# Editing a nanobody against a Pseudomonas AsnC family protein

The target was an AsnC family protein from Pseudomonas, possibly a single domain of it. Its site combined helices and loops, with aromatic and aliphatic side chains alongside accessible backbone groups.

Target sequence: MPKYSKIEPYDWLLGQCYDRIVAYLAGTTTNAVQIRRANKGIPPFSDDKAISKPYDLLLGTMSDVALAKIFCVTAYEIGRRRRLLQVDIYEPRQGLKLEDFDHLLPTTSNAEIARRAGCSRQAVAQRRKRLNCAKPVLP

The binder was a nanobody (VHH) of 115 residues, numbered sequentially rather than by an antibody convention.

Starting binder: EVQLVESGGGLVQAGESLRLSCAASGSISRANLMGWYRQPPGKQREGVAAIFRAGITKYAESVKGRFAISKANAKNTVYLQMNSLRPEDTAVYYCKVDLPYGNYWGQGTQVTVSS

Predicted complex (target, then binder):
């Protein structure tokens, strides 16, 4: 019996955007997406570069520097495009509250929660203490 | 933790329109992706429409030109305008929101299109 693919919820996007975009959305590799798309007989996405940029769908989901590295362009170019499309700069701590991650405390380390929430490990430890929640035992 | 509640489904005749809403219990301003999926009777769930953080939209080929996705961040709501409905659009429609701390699905709303 086949297992769920991480890509499956995004299958309808195959061929509608670059495989790298689907890979980012699904949390997997571009190669895995390429193989799945090819096995379904879907040709690679092609677009008019004068109208859209390959990174447009990911603007604001990570820093301009990080996105620039992925697409081998300058952070300046990313920033100009992001501003043109009126997308706010990526802020890892903007709008995220540590208490939104409370459900992860029983099963997730302070370091991992801190990374996701954009705060210090010490802040997570203080939150755990306030909630009387033990650290998980990691193998 | 975010809960999603779809509304606006119902029974309509072919050619008519419906507007679906998906209300979120928490902020969706940080969503990386919001979308609508549907599950036709006896078939697997399929993607219908998505709106990305930059406001760019993508649609399944079967609904292009008939459906429009939009969002209102201030209202924590995503919408699907469905025009020129066909019997094959009959399905349970689900909202999905991808946030930094988790991916969330709604409970679904039934859309039935009679010929």
């Amino acid at each position: 019996m086949p297992k769920y693919s991480k890509i499956e919820p995004y299958d309808w996007l195959l061929g509608q955007c670059y495989d790298r975009i689907v890979a980012y959305l699904a949390g997997t590799t571009t190669n895995a997406v390429q193989i799945r798309r090819a096995n379904k007989g879907i040709p690679p996405f092609s677009d008019d570069k004068a109208i859209s940029k390959p990174y447009d769908l990911l603007l604001g989901t990570m820093s301009d520097v990080a996105l620039a590295k992925i697409f081998c362009v300058t952070a300046y170019e990313i920033g100009r495009r992001r501003r043109l499309l009126q997308v706010d700069i990526y802020e890892p701590r903007q709008g995220l509250k540590l208490e939104d991650f409370d459900h992860l405390l029983p099963t997730t380390s302070n370091a991992e929660i801190a990374r996701r929430a954009g705060c210090s490990r010490q802040a997570v430890a203080q939150r755990r203490k306030r909630l009387n929640c033990a650290k998980p035992v990691l193998p | 933790e975010v809960q999603l509640v779809e509304s606006g489904g119902g029974l309509v005749q072919a050619g008519e329109s419906l507007r679906l809403s998906c209300a979120a219990s928490g902020s969706i301003s940080r969503a990386n992706l919001m979308g609508w999926y549907r599950q036709p009777p006896g078939k697997q769930r399929e993607g219908v429409a998505a709106i990305f953080r930059a406001g760019i939209t993508k649609y399944a080929e079967s609904v292009k030109g008939r459906f429009a996705i939009s969002k209102a961040n201030a209202k924590n709501t995503v919408y699907l305008q469905m025009n020129s409905l066909r019997p094959e659009d009959t399905a349970v429609y689900y909202c999905k929101v991808d946030l930094p701390y988790g991916n969330y699905w709604g409970q679904g709303t039934q859309v039935t299109v009679s010929s």

Every complex here was modeled, so structures and binding outcomes alike are predictions, not measurements.

At the start, the binder's CDR1 lay against the target's Tyr10, Leu25, Thr61 and Gln94. CDR2 reached across Trp12, Leu57 and Gly60, while CDR3 met Tyr10, Leu96 and Phe101. The framework residue Tyr37 touched the target's Pro9 and Trp12. Each variant was made from, and compared with, the best design so far, called the parent sequence.

## K58M

Replacing Lys58 in CDR2 with methionine left predicted binding essentially unchanged. The lysine had rested against the target's Trp12, Leu13 and Leu57 and hydrogen-bonded to the Gln16 backbone. Methionine touched Leu13, Gln16 and Leu57 without that bond, and the binder's Tyr59 also lost its bond to Gln16. A long, flexible side chain apparently sufficed here, charged or not. Lys58 stayed.

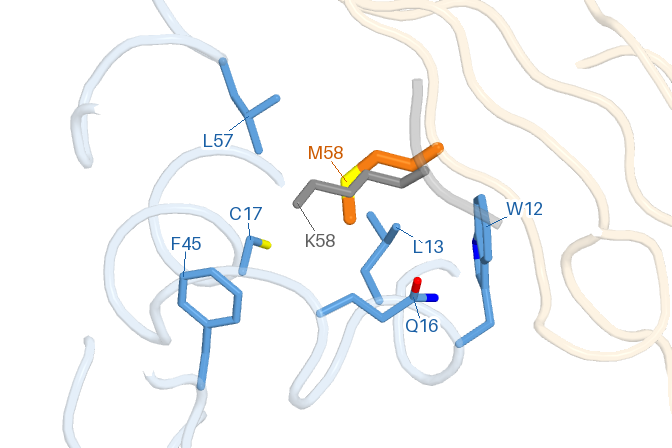
K58M near the target's Trp12, Leu13, Gln16 and Leu57, with the old side chain gray, the new one orange and target residues blue. Here and below, any dashes link polar atoms that lie close in one sampled model; the discussion ignores those that don't recur across predictions.

## R53F

R53F, also in CDR2, gave a predicted gain and became the parent sequence. Arginine had touched the target's Gly60 and hydrogen-bonded to its backbone. Phenylalanine lay across Gly60, Thr61 and Val87, while the binder's Arg30 took up a bond to the Gly60 backbone and lost one to Gln94. Glycine leaves its backbone exposed, which may have offered a good surface for a flat ring.

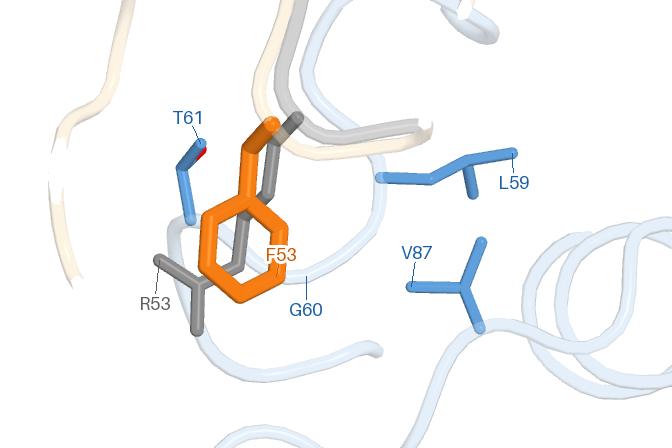
R53F with the target's Leu59, Gly60, Thr61 and Val87.

## F52Y and D98T

Combining F52Y in CDR2 with D98T in CDR3 produced a large predicted loss. In the parent sequence, Phe52 had sat against the target's Leu25 and Leu57, and Asp98 had hydrogen-bonded to Tyr10. The variant could not be placed reliably on the target. A hydroxyl among leucines could have been costly, as could losing the carboxylate, but the effects could not be separated. Both edits were dropped.

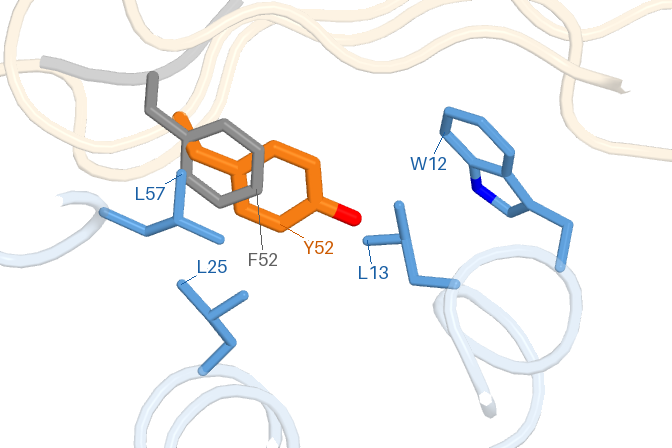
F52Y laid onto the earlier design's pose, with the target's Trp12, Leu13, Leu25 and Leu57.

## F52K

With F52K alone, the binder was far less likely to bind, by the model. Again no dependable pose emerged, so the new contacts were unknown. Lysine would have put a charge where the ring had met the target's Leu25 and Leu57, and burying a charge in nonpolar surroundings is usually expensive. Phe52 was retained.

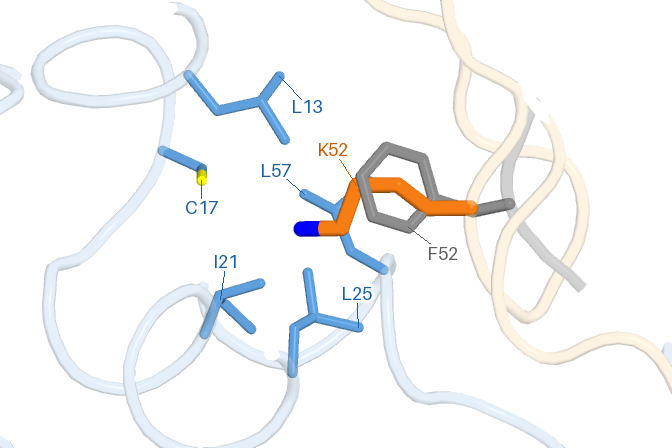
F52K laid onto the earlier design's pose, with the target's Leu13, Cys17, Ile21, Leu25 and Leu57.

## A54V

Predicted binding improved with A54V in CDR2, and the edit was carried forward. Alanine had only grazed the target's Asp56, Leu59 and Val87. Valine made fuller contact with Leu57, Leu59 and Val87, suggesting that its extra methyl groups filled a hydrophobic gap. Nearby, the binder's Ile56 gained contact with the target's Ile51, although Phe52 drew away from Leu25.

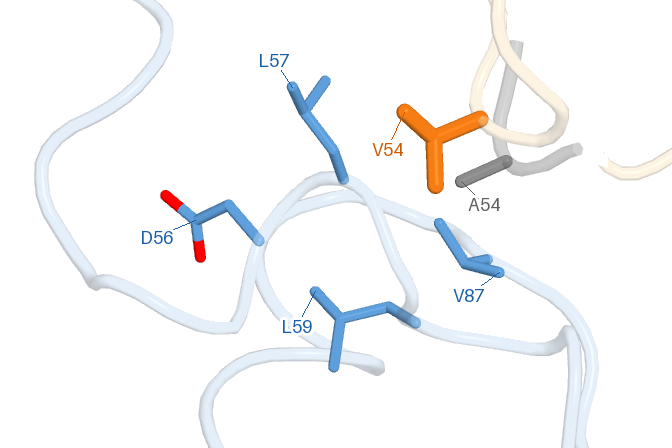
A54V with the target's Asp56, Leu57, Leu59 and Val87.

## P100K

The CDR3 edit P100K ranked about level with the parent sequence. Proline had leaned on the target's Leu96, whereas lysine merely brushed Tyr24. The binder's Tyr101 also lost the target's Leu96, Asp100 and Phe101. That these losses cost so little suggested that this arrangement of the loop contributed little. The edit was not adopted.

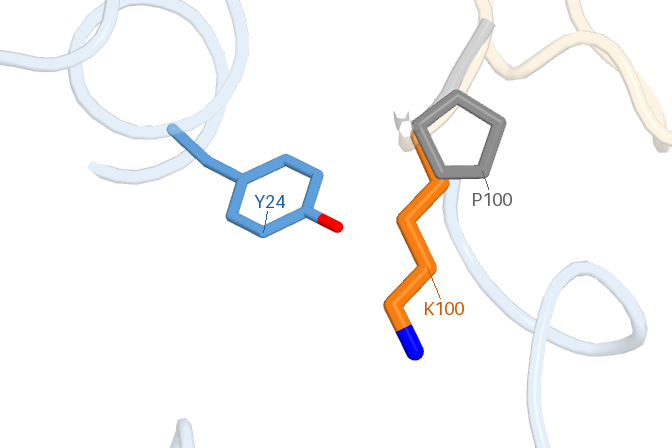
P100K with the target's Tyr24, the old binder laid onto the new pose.

## Y59H

Y59H in CDR2 brought neither a predicted gain nor a loss. Tyrosine and histidine both only skimmed the target's Trp12 and Gln16, so the choice of ring probably mattered little at this edge of the interface. Tyr59 remained.

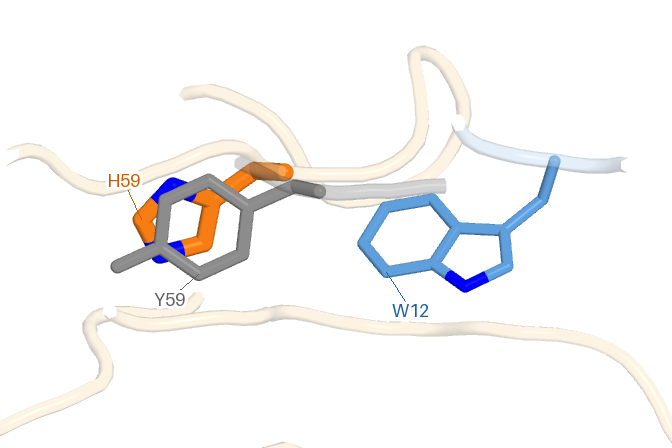
Y59H with the target's Trp12.

## P100K and Y101S

Together, P100K and Y101S in CDR3 ranked higher, and both entered the parent sequence. In place of proline's contact with the target's Leu96, Lys100 touched Met62, Phe101 and Arg116. It also hydrogen-bonded to the Thr61 backbone and, through its own backbone, to Arg116. Ser101 gave up tyrosine's contacts with Leu96 and Asp100, kept the target's Phe101 and formed a backbone bond to His103.

Because P100K alone had been neutral, adding Y101S made the difference, perhaps by letting the loop settle differently. Whether serine would have helped without the lysine was not tested.

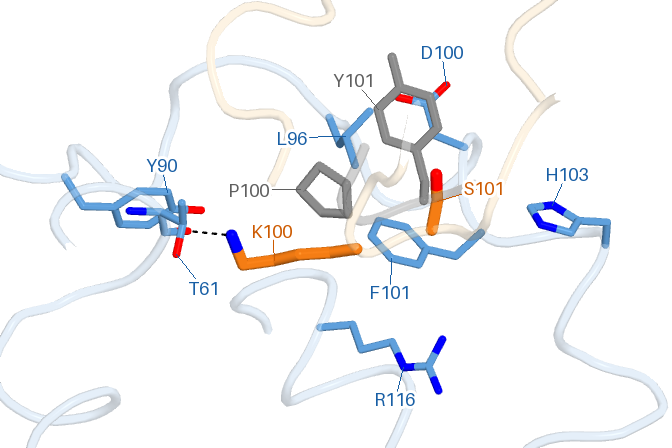
P100K and Y101S with the target's Thr61, Tyr90, Leu96, Asp100, Phe101, His103 and Arg116.

## A50F

Enlarging Ala50 in CDR2 to phenylalanine reduced predicted binding. Both side chains touched the target's Trp12, so the ring found no new partner, and the binder's Lys100 lost its backbone bond to Arg116. Crowding beside the tryptophan was a possible cause, though the contacts did not establish it. Alanine was kept.

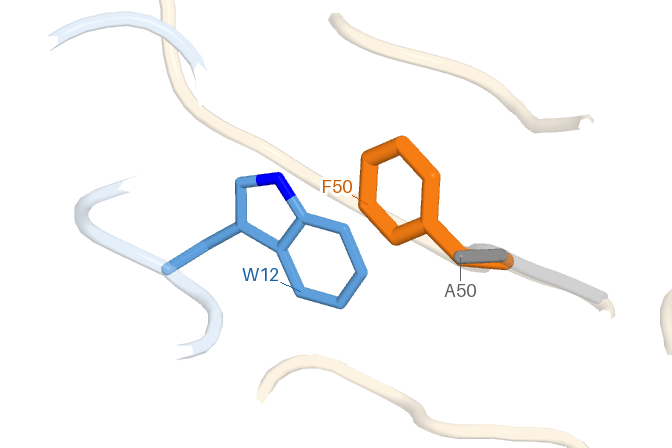
A50F with the target's Trp12.

## K100R

Predicted binding held steady under K100R in CDR3. Arginine preserved the contacts with the target's Met62 and Phe101, and exchanged lysine's hydrogen bonds for ones to Tyr90 and the Arg116 backbone. Either long, basic side chain seemed able to find polar partners here. The parent sequence kept lysine.

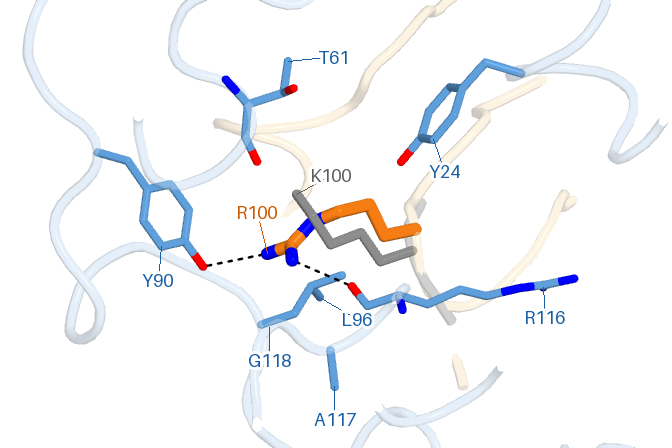
K100R with the target's Tyr24, Thr61, Tyr90, Leu96 and Arg116.

## R30D

A large predicted loss followed R30D in CDR1. Arginine had lain against the target's Tyr90 and hydrogen-bonded to Gln94 and to the backbone at Gly60 and Ile89. The model found no trustworthy placement for the variant. Aspartate is short and cannot donate hydrogen bonds to backbone carbonyls, and its charge may have been unwelcome near the target's Asp88. The edit was discarded.

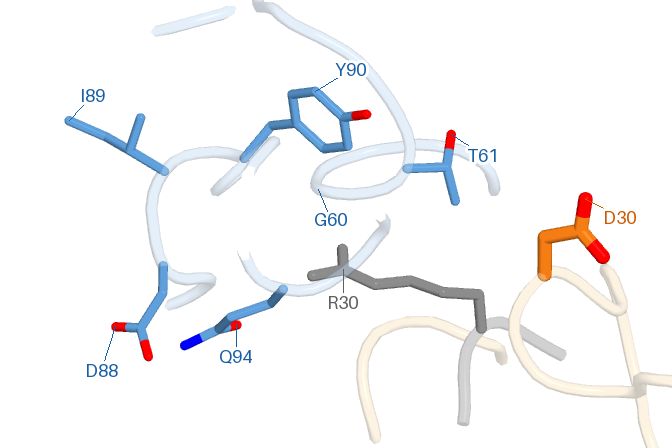
R30D with the target's Gly60, Thr61, Asp88, Ile89, Tyr90 and Gln94.

## L99H

L99H in CDR3 made the binder more likely to bind, by the model, and it joined the parent sequence. Histidine touched the target's Leu96, just as leucine had. Elsewhere, the binder's Arg30 traded its bond to Gln94 for one to the Asp88 backbone, and Leu33 lost contact with the target's Tyr10. These shifts did not clearly explain the gain.

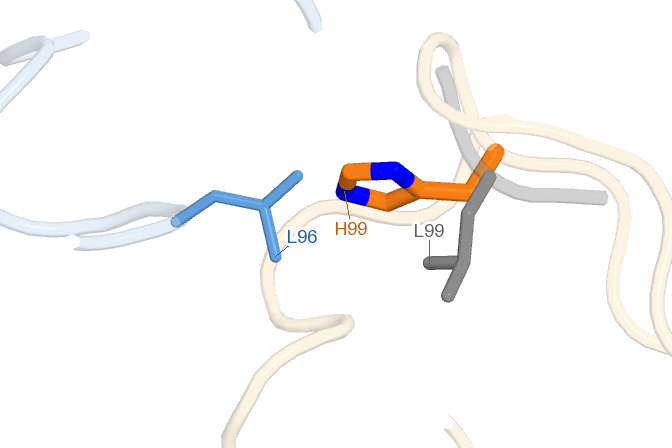
L99H with the target's Leu96.

## R30K

The conservative CDR1 edit R30K ranked lower. Lysine still rested on the target's Tyr90 but lost arginine's hydrogen bonds to the backbone at Gly60, Asp88 and Ile89. A new bond from the binder's Lys100 to Tyr90 did not make up for this. Read alongside R30D, the result suggested that positive charge was not enough, and that arginine's broad guanidinium group was needed to span the carbonyls. Arg30 stayed.

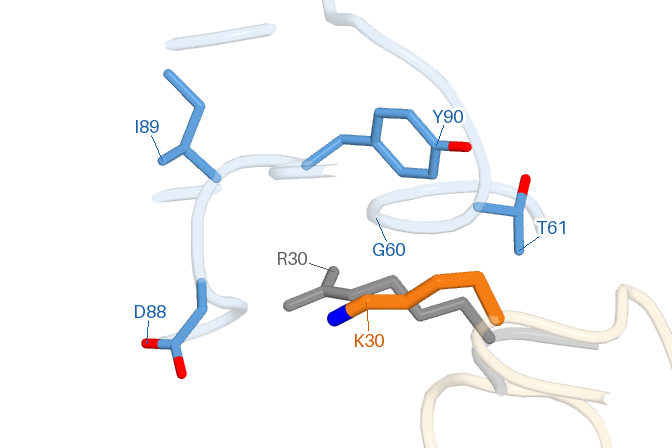
R30K with the target's Gly60, Thr61, Asp88, Ile89 and Tyr90.

## D98M

Changing Asp98 in CDR3 to methionine led to a predicted loss. Aspartate's hydrogen bond to the target's Tyr10 gave way to nonpolar contact with Tyr10 and Leu25, and the binder's Asn32 lost Leu25. New bonds from Ser27, Arg30 and Lys100 to the target did not compensate. The tyrosine hydroxyl seemed better served by an acceptor, so aspartate was retained.

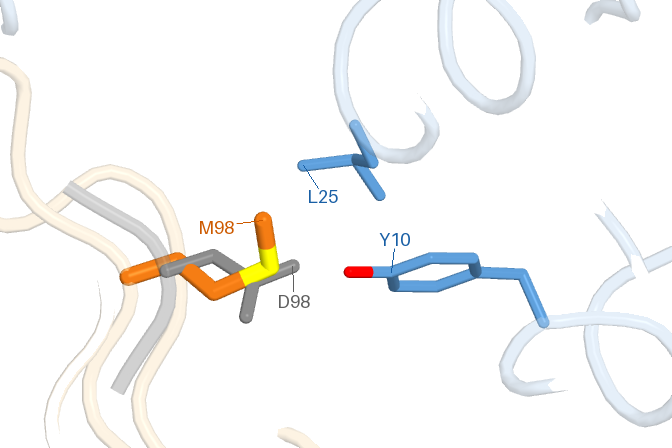
D98M with the target's Tyr10 and Leu25.

## V54S

Predicted binding fell sharply with V54S in CDR2. Serine hydrogen-bonded to the target's Asp56 backbone but abandoned valine's contacts with Leu57 and Leu59. The binder's Ile56 also slipped off the target's Ala50 and Ile51. As with the earlier step from alanine to valine, nonpolar bulk appeared to be what counted here. Val54 remained.

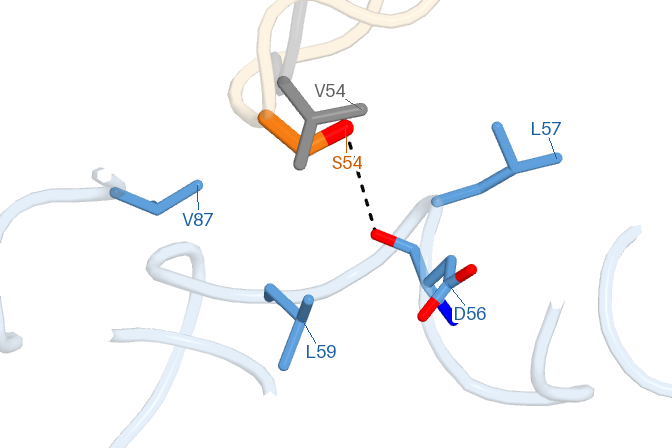
V54S with the target's Asp56, Leu57, Leu59 and Val87.

## I56V

Shortening Ile56 in CDR2 to valine made no appreciable difference to predicted binding. Valine kept the target's Leu57 but no longer reached Ala50 or Ile51, while the binder's Lys100 gained Tyr90 and Leu96. The lost contacts were either minor or offset by these gains. The edit was not carried forward.

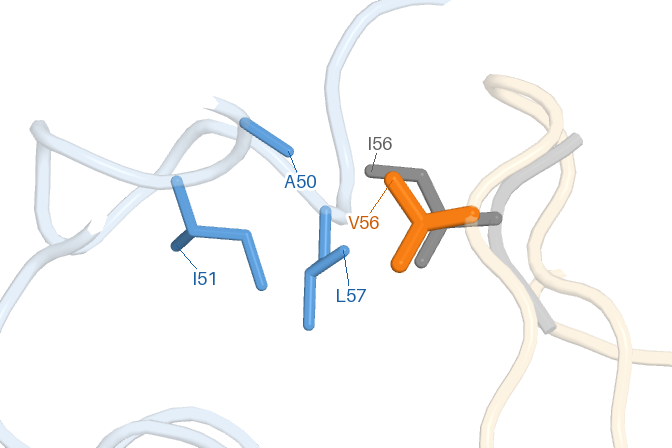
I56V with the target's Ala50, Ile51 and Leu57.

## The final design

The best design was the L99H variant, which also carried R53F, A54V, P100K and Y101S. It ranked far higher than the starting binder, and its interface was predicted with confidence.

Final binder: EVQLVESGGGLVQAGESLRLSCAASGSISRANLMGWYRQPPGKQREGVAAIFFVGITKYAESVKGRFAISKANAKNTVYLQMNSLRPEDTAVYYCKVDHKSGNYWGQGTQVTVSS

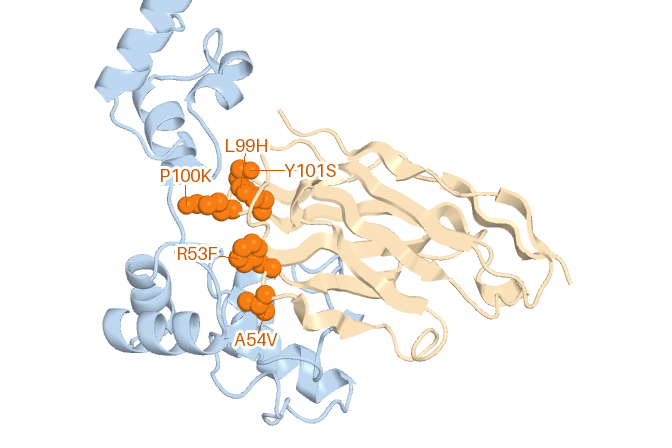
The whole final complex, with the target pale blue, the binder pale orange and side chains that differ from the start as orange spheres.

## What this target wants from a binder

The predictions favored a hydrophobic CDR2: Phe52 against the target's Leu25 and Leu57, Phe53 over Gly60 and Thr61, and Val54 against Leu57 and Leu59. They disfavored lysine at binder position 52 and serine at 54. Beside the target's Trp12, a small Ala50 was preferred to a bulky ring.

Among polar contacts, the predictions favored Arg30 bridging the target backbone at Gly60, Asp88 and Ile89, where neither lysine nor aspartate could stand in. They also preferred Asp98, bonded to the target's Tyr10, over methionine. The binder's Tyr37 and Lys96 bonded to the same end of the target but were never varied.

In the rest of CDR3, the model favored His99 and a long basic residue at 100 paired with Ser101, although the pair was not among the final design's main contacts. Binder positions 56, 58 and 59 each tolerated the edit tried. Overall, the predictions favored filling the leucine-rich patch with nonpolar side chains while preserving the hydrogen bonds of Arg30 and Asp98.